User: The target is ferredoxin from Mycobacterium tuberculosis: TYVIGSECVDVMDKSCVQECPVDCIYEGARMLYINPDECVDCGACKPACRVEAIYWEGDLPDDQHQHLGDNAAFFHQVLPGRVAPLGSPGGAAAVGPIGVDTPLVAAIPVECP

The starting design is an 86-residue minibinder: GGLRRMRRRLLRVLEALRRIFERNGFRKFEIAVRFMMENVRRMPTEREVGRFRRRVLLFMRFIQPDVEKFSPEDRRRFRRLRRELQ

Predicted complex (target, then binder):
Amino acid sequence: TYVIGSECVDVMDKSCVQECPVDCIYEGARMLYINPDECVDCGACKPACRVEAIYWEGDLPDDQHQHLGDNAAFFHQVLPGRVAPLGSPGGAAAVGPIGVDTPLVAAIPVECP
Amino acid sequence: GGLRRMRRRLLRVLEALRRIFERNGFRKFEIAVRFMMENVRRMPTEREVGRFRRRVLLFMRFIQPDVEKFSPEDRRRFRRLRRELQ
């Protein structure tokens, strides 16, 4: 799977979304999340990201490794304010912005002036 | 050996898919397949190529609704390519 890391937090460039042939990049509140069960490993999303936040899982920097599990948790665990996991909806366009983040991402400090 | 044969077969299927998408006007899928072909060329092991074969099958399943929009001949070609990878 490809994985979106912390460089996306509070940026959400979204150029990657339209490049995904299976529409597996979903919108939280502060970052985007790739569904690892829907990702087909084409890699088209990676060069599209203007802040270079997208990695092949095998190339994750040590300080980004936690996002491998967290991108998956967005779909497999119950997010704040919801009653069931998202699972694999079959495309981000069908469900629209989710509007919440994983606890990990929500806890990342907001960068202030 | 086995790696070269697996890679050659997968690249042949991917090129055939690319041409189907080009003929039927599916530019996004055509571009994605170009990336897939580059990935396959660089994969160093049978394990990685075998895993990627399964990802190509997943992609082909996902786009099945779009396949109904192809010409009848290209729908038949698509199904044949899928069987070849299975």
């Amino acid at each position: 799977t490809y994985v979106i890391g912390s460089e996306c937090v509070d940026v959400m460039d979204k150029s990657c979304v339209q490049e995904c042939p299976v529409d597996c990049i979903y919108e939280g509140a502060r970052m985007l999340y790739i569904n690892p069960d829907e990702c087909v490993d084409c890699g088209a999303c990676k060069p599209a990201c203007r802040v270079e936040a997208i990695y092949w899982e095998g190339d994750l920097p040590d300080d980004q490794h936690q996002h491998l599990g967290d991108n998956a948790a967005f779909f497999h665990q119950v997010l704040p304010g919801r009653v069931a996991p998202l699972g694999s909806p079959g495309g981000a366009a069908a469900v629209g912005p989710i509007g919440v983040d994983t606890p990990l991402v929500a806890a990342i400090p907001v960068e202030c002036p | 050996g086995g790696l070269r044969r697996m890679r050659r077969r997968l690249l042949r299927v991917l090129e055939a898919l690319r041409r189907i998408f080009e003929r039927n006007g599916f530019r996004k899928f055509e571009i994605a397949v170009r990336f897939m072909m580059e990935n396959v060329r660089r994969m160093p092991t049978e394990r990685e190529v075998g895993r990627f074969r399964r990802r190509v099958l997943l992609f082909m399943r996902f786009i099945q609704p779009d396949v109904e929009k192809f010409s009848p001949e290209d729908r038949r070609r698509f199904r044949r390519l899928r069987r070849e990878l299975q």

How does it sit?

Expert: Its second and third helices lie mostly against target loops. Binder K28, F29 and A32 gather around target P21, while binder F35, M36 and N39 meet the target stretch from D41 to P47. From helix 3, F52, R55, L58, F59 and F62 cover target P21, V22 and C39 through D41. All structures and outcomes here are computed, not measured, and real binding may differ.

User: What do F35I, R55K and F59G do together?

Expert: Binder F35 rests on target G43, A44 and P47, and F59 on target P21 and V40. R55 touches target V40, forms a salt bridge with D41 and hydrogen-bonds to the C39 backbone. With these mutations, predicted binding is much weaker, and the binder cannot be placed reliably. Glycine removes a whole side chain and tends to destabilize helices, making F59G a plausible but unproven cause.

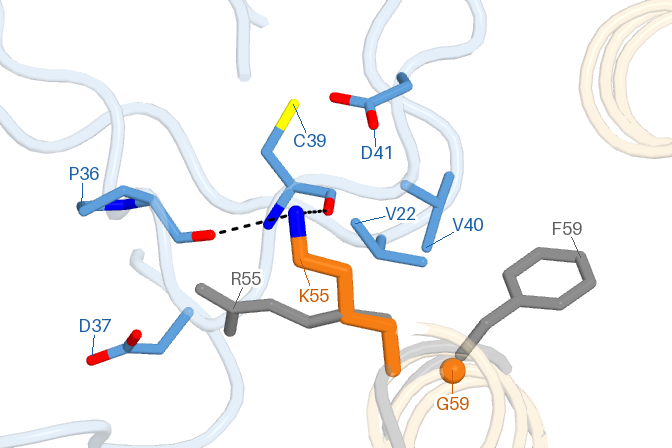
R55K and F59G near target V22, V40 and D41, with the old binder overlaid on the new pose, old side chains gray, new ones orange and target residues blue. Here and below, any dashes link polar atoms that lie close in one sampled model; only those that persist from model to model count as bonds in the text.

User: And F59R alone?

Expert: This replaces the ring covering target P21 and V40, and is predicted to be very harmful. No dependable pose emerges. A charged side chain probably suits that nonpolar patch poorly.

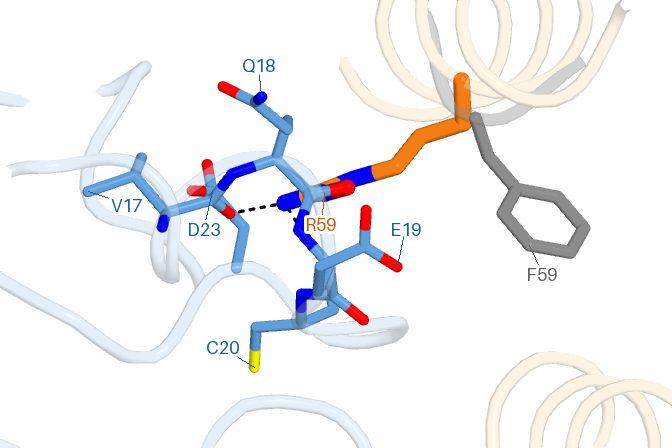
F59R with target Q18, E19 and C20, the old binder overlaid on the new pose.

User: What about F35M, R55K and L58K?

Expert: F35 touches target G43, A44 and P47, R55 pairs with target D41, and L58 leans on target V40. The combination is predicted to be neutral, so the start remains the working design. M35 and K55 keep their predecessors' contacts, and K58 adds a hydrogen bond to the target D37 backbone. Lysine's hydrocarbon stem may stand in for leucine against V40.

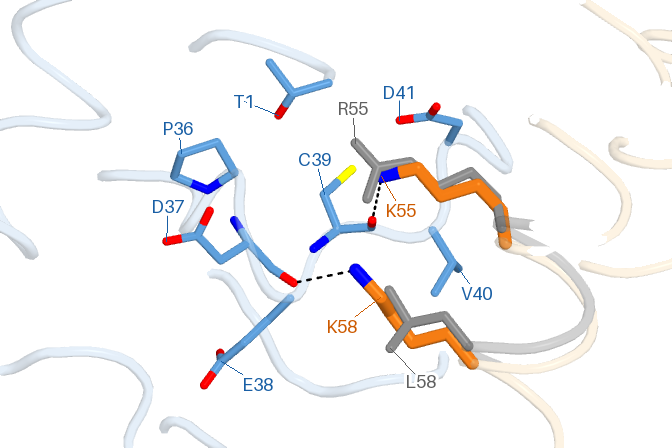
R55K and L58K beside target D37, V40 and D41.

User: Suppose F35M and R55K come with F59M.

Expert: F35 and R55 start on the target's G43 and D41 patches, and F59 spans target P21 and V40. Predicted binding is about the same. M59 holds V40 but loses P21, and K55 lacks the salt bridge. Position 59 apparently can do without a ring if it stays hydrophobic.

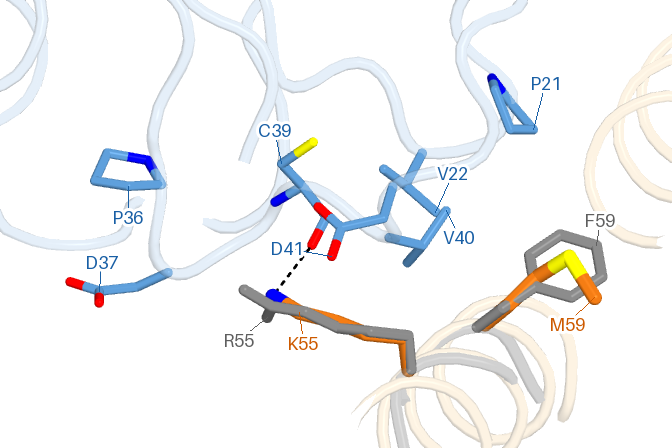
R55K and F59M beside target P21, V40 and D41.

User: How do M36W, R55T and F59W fare?

Expert: Binder M36 touches target C42, R55 engages target C39 through D41, and F59 covers target P21 and V40. The set is predicted to diminish binding sharply, leaving the binder's placement uncertain. The tryptophans may crowd the interface and threonine may fall short of D41, but these effects cannot be separated.

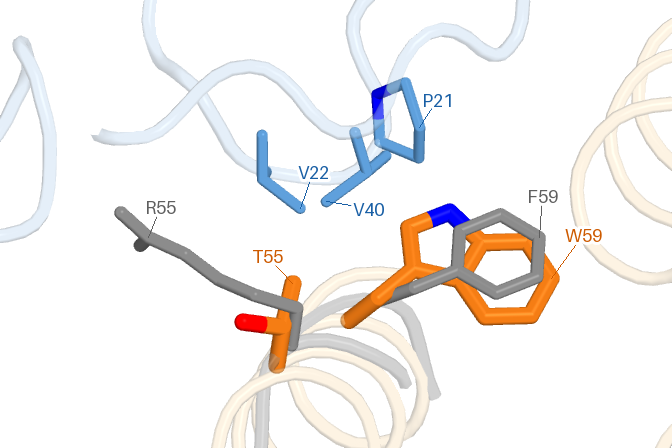
R55T and F59W with target P21, V22 and V40, the old binder overlaid on the new pose.

User: What happens with F35M, N39Q and F62I?

Expert: F35 lies over target G43, A44 and P47, binder N39 hydrogen-bonds to the target D41 and C42 backbones, and F62 touches target V22. These mutations are predicted to be harmless, though none is kept. Each new residue retains those partners, and binder R51 gains salt bridges with target D41 and E57. Glutamine presumably serves because it keeps asparagine's amide group.

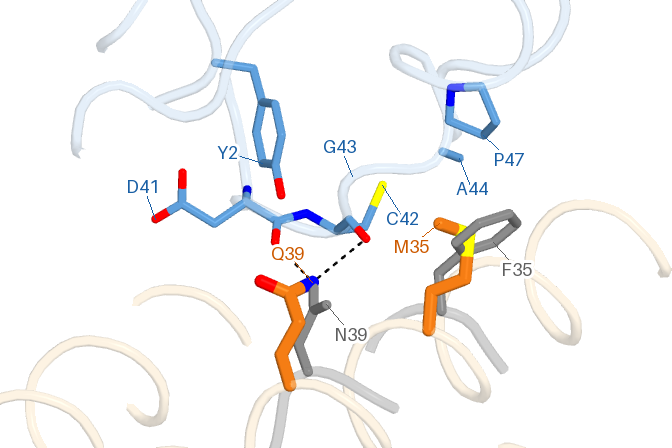
F35M and N39Q beside target D41, C42, G43 and P47.

User: What does F35M do by itself?

Expert: Exchanging only the ring over target G43, A44 and P47 is predicted to be deleterious. Methionine reaches the same residues, and elsewhere there are small gains while binder K28 loses target P21, so the contacts give no clear explanation. A flat, rigid ring may fit this surface better than a flexible chain. The accompanying mutations may offset that cost in the earlier neutral designs.

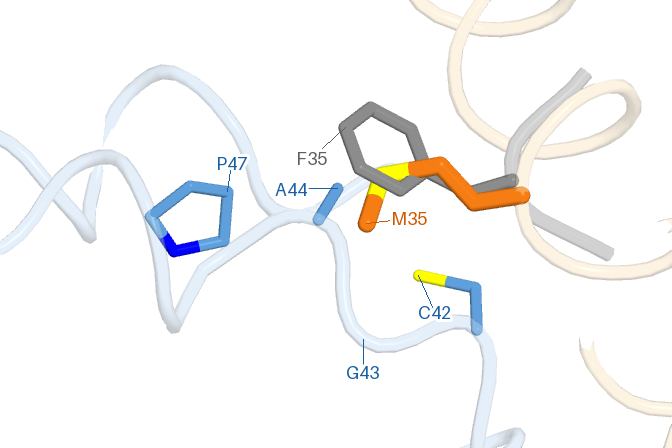
F35M beside target G43, A44 and P47.

User: And F29W, R55V and L58F?

Expert: F29 sits against target P21, R55 bonds to target C39 and D41, and L58 meets target V40. Predicted binding is far weaker, with no trustworthy arrangement to inspect. Valine cannot reproduce arginine's polar bonds, and the bulkier rings may clash, so any of the three could contribute.

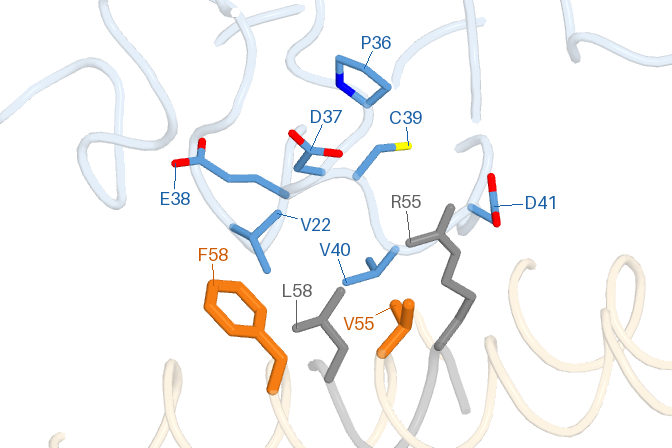
R55V and L58F near target C39, V40 and D41.

User: How about L58Y?

Expert: L58 touches target V40, and this replacement is predicted to be neutral. Tyrosine lies against target V22 and E38 instead, while binder F59 loses V40 and binder F35 loses target P47. Gains and losses may cancel, and the start remains the working design.

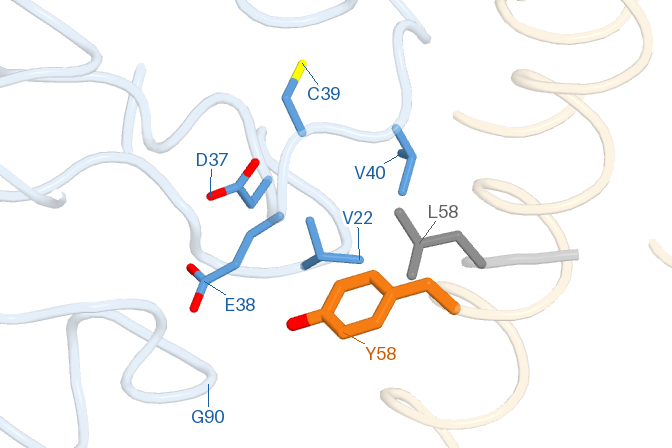
L58Y beside target V22, E38 and V40.

User: What comes of K28W, A32V and F59W?

Expert: All three original residues touch target P21, and K28 also hydrogen-bonds to the target Q18 backbone. The design is predicted to bind much more weakly, and its pose is unresolved. Enlarging every one of these side chains around the same proline plausibly overfills the space.

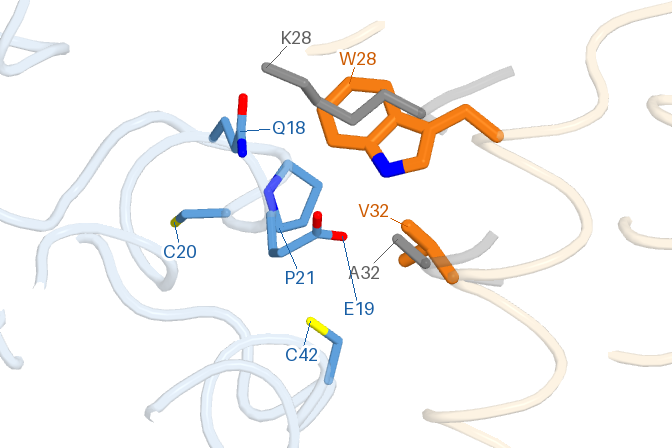
K28W and A32V near target Q18, P21 and C42.

User: What about F62Y?

Expert: F62 rests against target V22. Adding a hydroxyl is predicted to be slightly helpful, and this becomes the working design. Y62 keeps the contact and hydrogen-bonds to the V22 backbone, which likely explains the small gain. Loops often leave backbone groups free for such bonds.

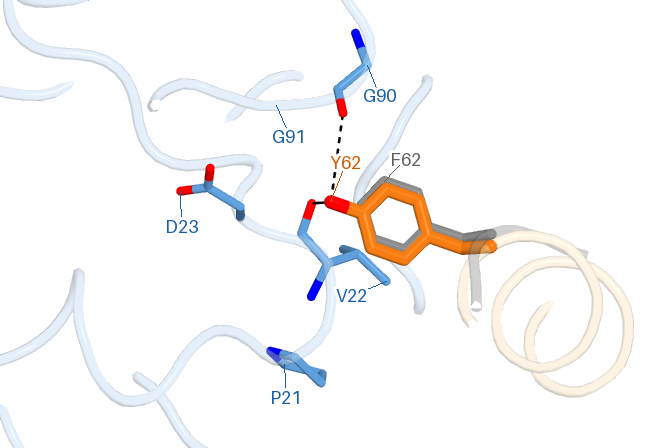
F62Y beside target P21, V22 and D23.

User: With Y62 in place, what does F35M do?

Expert: F35 still covers target G43, A44 and P47. Predicted binding is weaker than for the working design, so F35 stays. Methionine again keeps those partners, and a few contacts even appear elsewhere. This suggests that how a side chain fits matters beyond which residues it reaches.

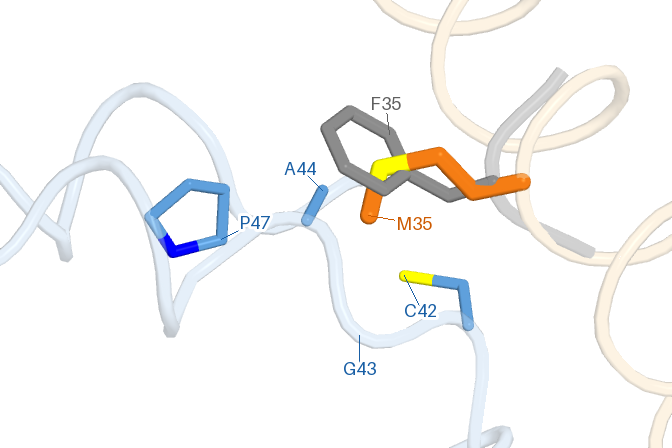
F35M with target C42, G43, A44 and P47.

User: How do F29H, F52Y and R55K fare?

Expert: F29 touches target P21 and F52 touches target D41. R55 pairs with D41 and here hydrogen-bonds to the target P36 and C39 backbones. Together the mutations are predicted to boost binding, and all three join the working design. H29 and Y52 keep their contacts and add hydrogen bonds to the P21 and D41 backbones, respectively. K55 retains the C39 bond but loses the P36 bond and the salt bridge. The polar rings are a likely source of the gain, though neither is tested alone.

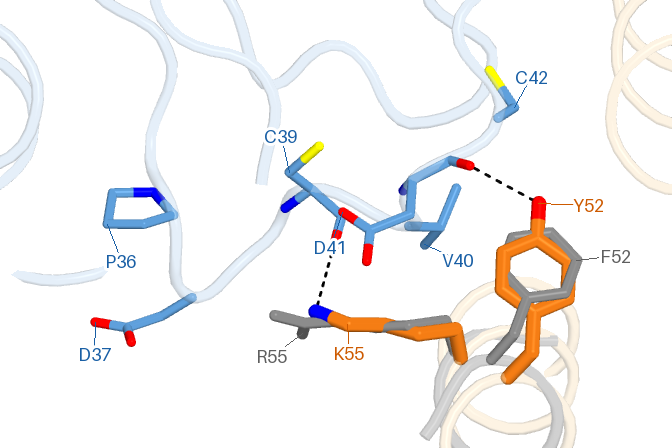
R55K and F52Y beside target C39, V40 and D41.

User: What happens with I31K, F59L and Y62A?

Expert: I31 has no consistent target contact, F59 covers target P21 and V40, and Y62 touches and hydrogen-bonds to target V22. Predicted binding is stronger, so all three are carried forward. K31 forms a salt bridge with target E19, and K55 gains one with target D41. L59 and A62 keep the nonpolar contacts, although the V22 hydrogen bond is gone. The new charge pairs may outweigh that loss, or smaller side chains may let helix 3 settle better. No single mutation can be credited.

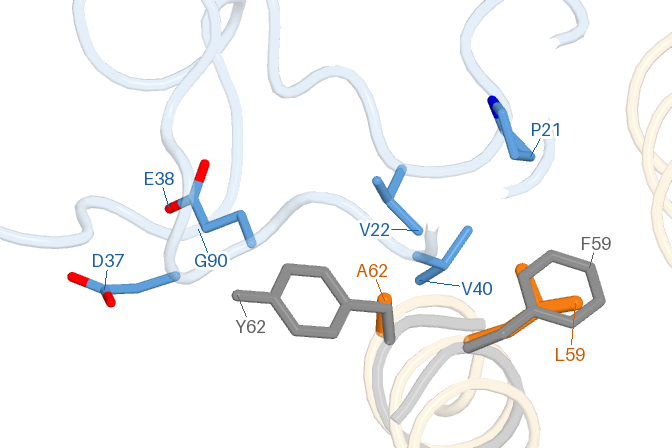
F59L and Y62A beside target P21, V22 and V40.

User: And T45S, L58K and M60L?

Expert: Binder T45 and M60 make no lasting contact with the target, while L58 touches target V40. Predicted binding is essentially unchanged, and the working design stands. K58 hydrogen-bonds to the target D37 and C39 backbones, but K55 loses its C39 bond and L59 loses V40. The new lysine seems to gain at its neighbors' expense.

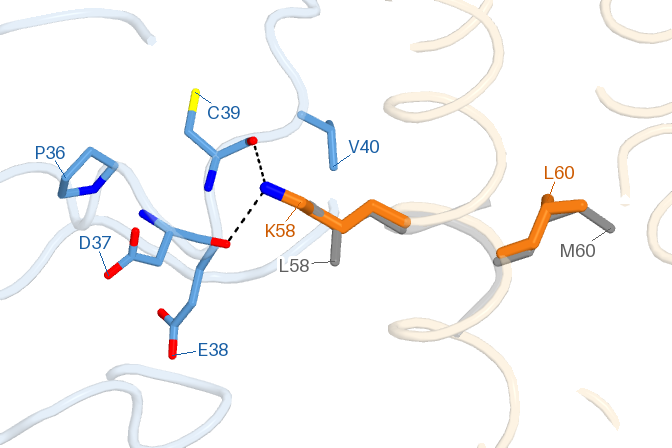
L58K and M60L with target D37, C39 and V40.

User: What do F35M, L58K and R77L do?

Expert: F35 covers target G43, A44 and P47, L58 meets target V40, and R77, on binder helix 4, has no regular target partner. The combination is predicted to be harmful and is not kept. M35 misses P47, and K58 again bonds to the target backbone, while L59 loses V40 and K55 lies less closely against target D41. F35M is the likeliest cause, given its effect alone, though the others may contribute.

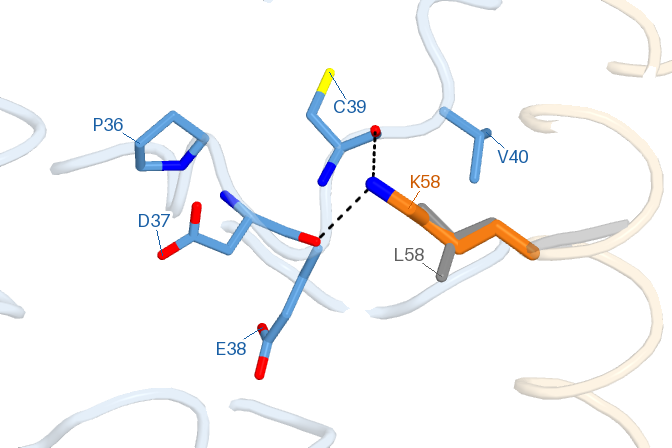
L58K beside target D37, E38, C39 and V40.

User: Which design is best overall?

Expert: It is the working design carrying F29H, I31K, F52Y, R55K, F59L and F62A, with predicted binding far stronger than the start's.

Its sequence is: GGLRRMRRRLLRVLEALRRIFERNGFRKHEKAVRFMMENVRRMPTEREVGRYRRKVLLLMRAIQPDVEKFSPEDRRRFRRLRRELQ

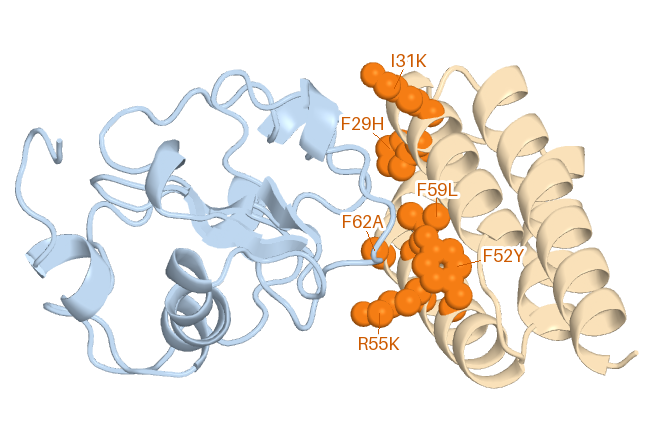
The whole final complex, with the target pale blue, the binder pale orange and side chains that differ from the start as orange spheres.

User: What does this target want from a binder?

Expert: The predictions favor close nonpolar cover of target P21, V22, V40 and C42, supplied by binder A32, M36, L58, L59 and A62. Position 59 accepts phenylalanine, methionine or leucine, while positions 58 and 62 tolerate more varied side chains. At binder position 35, phenylalanine is preferred over methionine for covering target G43, A44 and P47.

Around that core, they favor hydrogen bonds to the target's loop backbone from binder K28, H29, N39, Y52 and K55. They also favor long, positively charged side chains facing the target's acids, with K31 near E19 and lysine or arginine at 55 near D41, though the evidence comes from combined mutations.

They argue most directly against arginine at 59 and methionine at 35. Glycine at 59, short uncharged residues at 55 and tryptophans around target P21 or C42 are also best avoided, since each appears only in combinations predicted to bind far more weakly.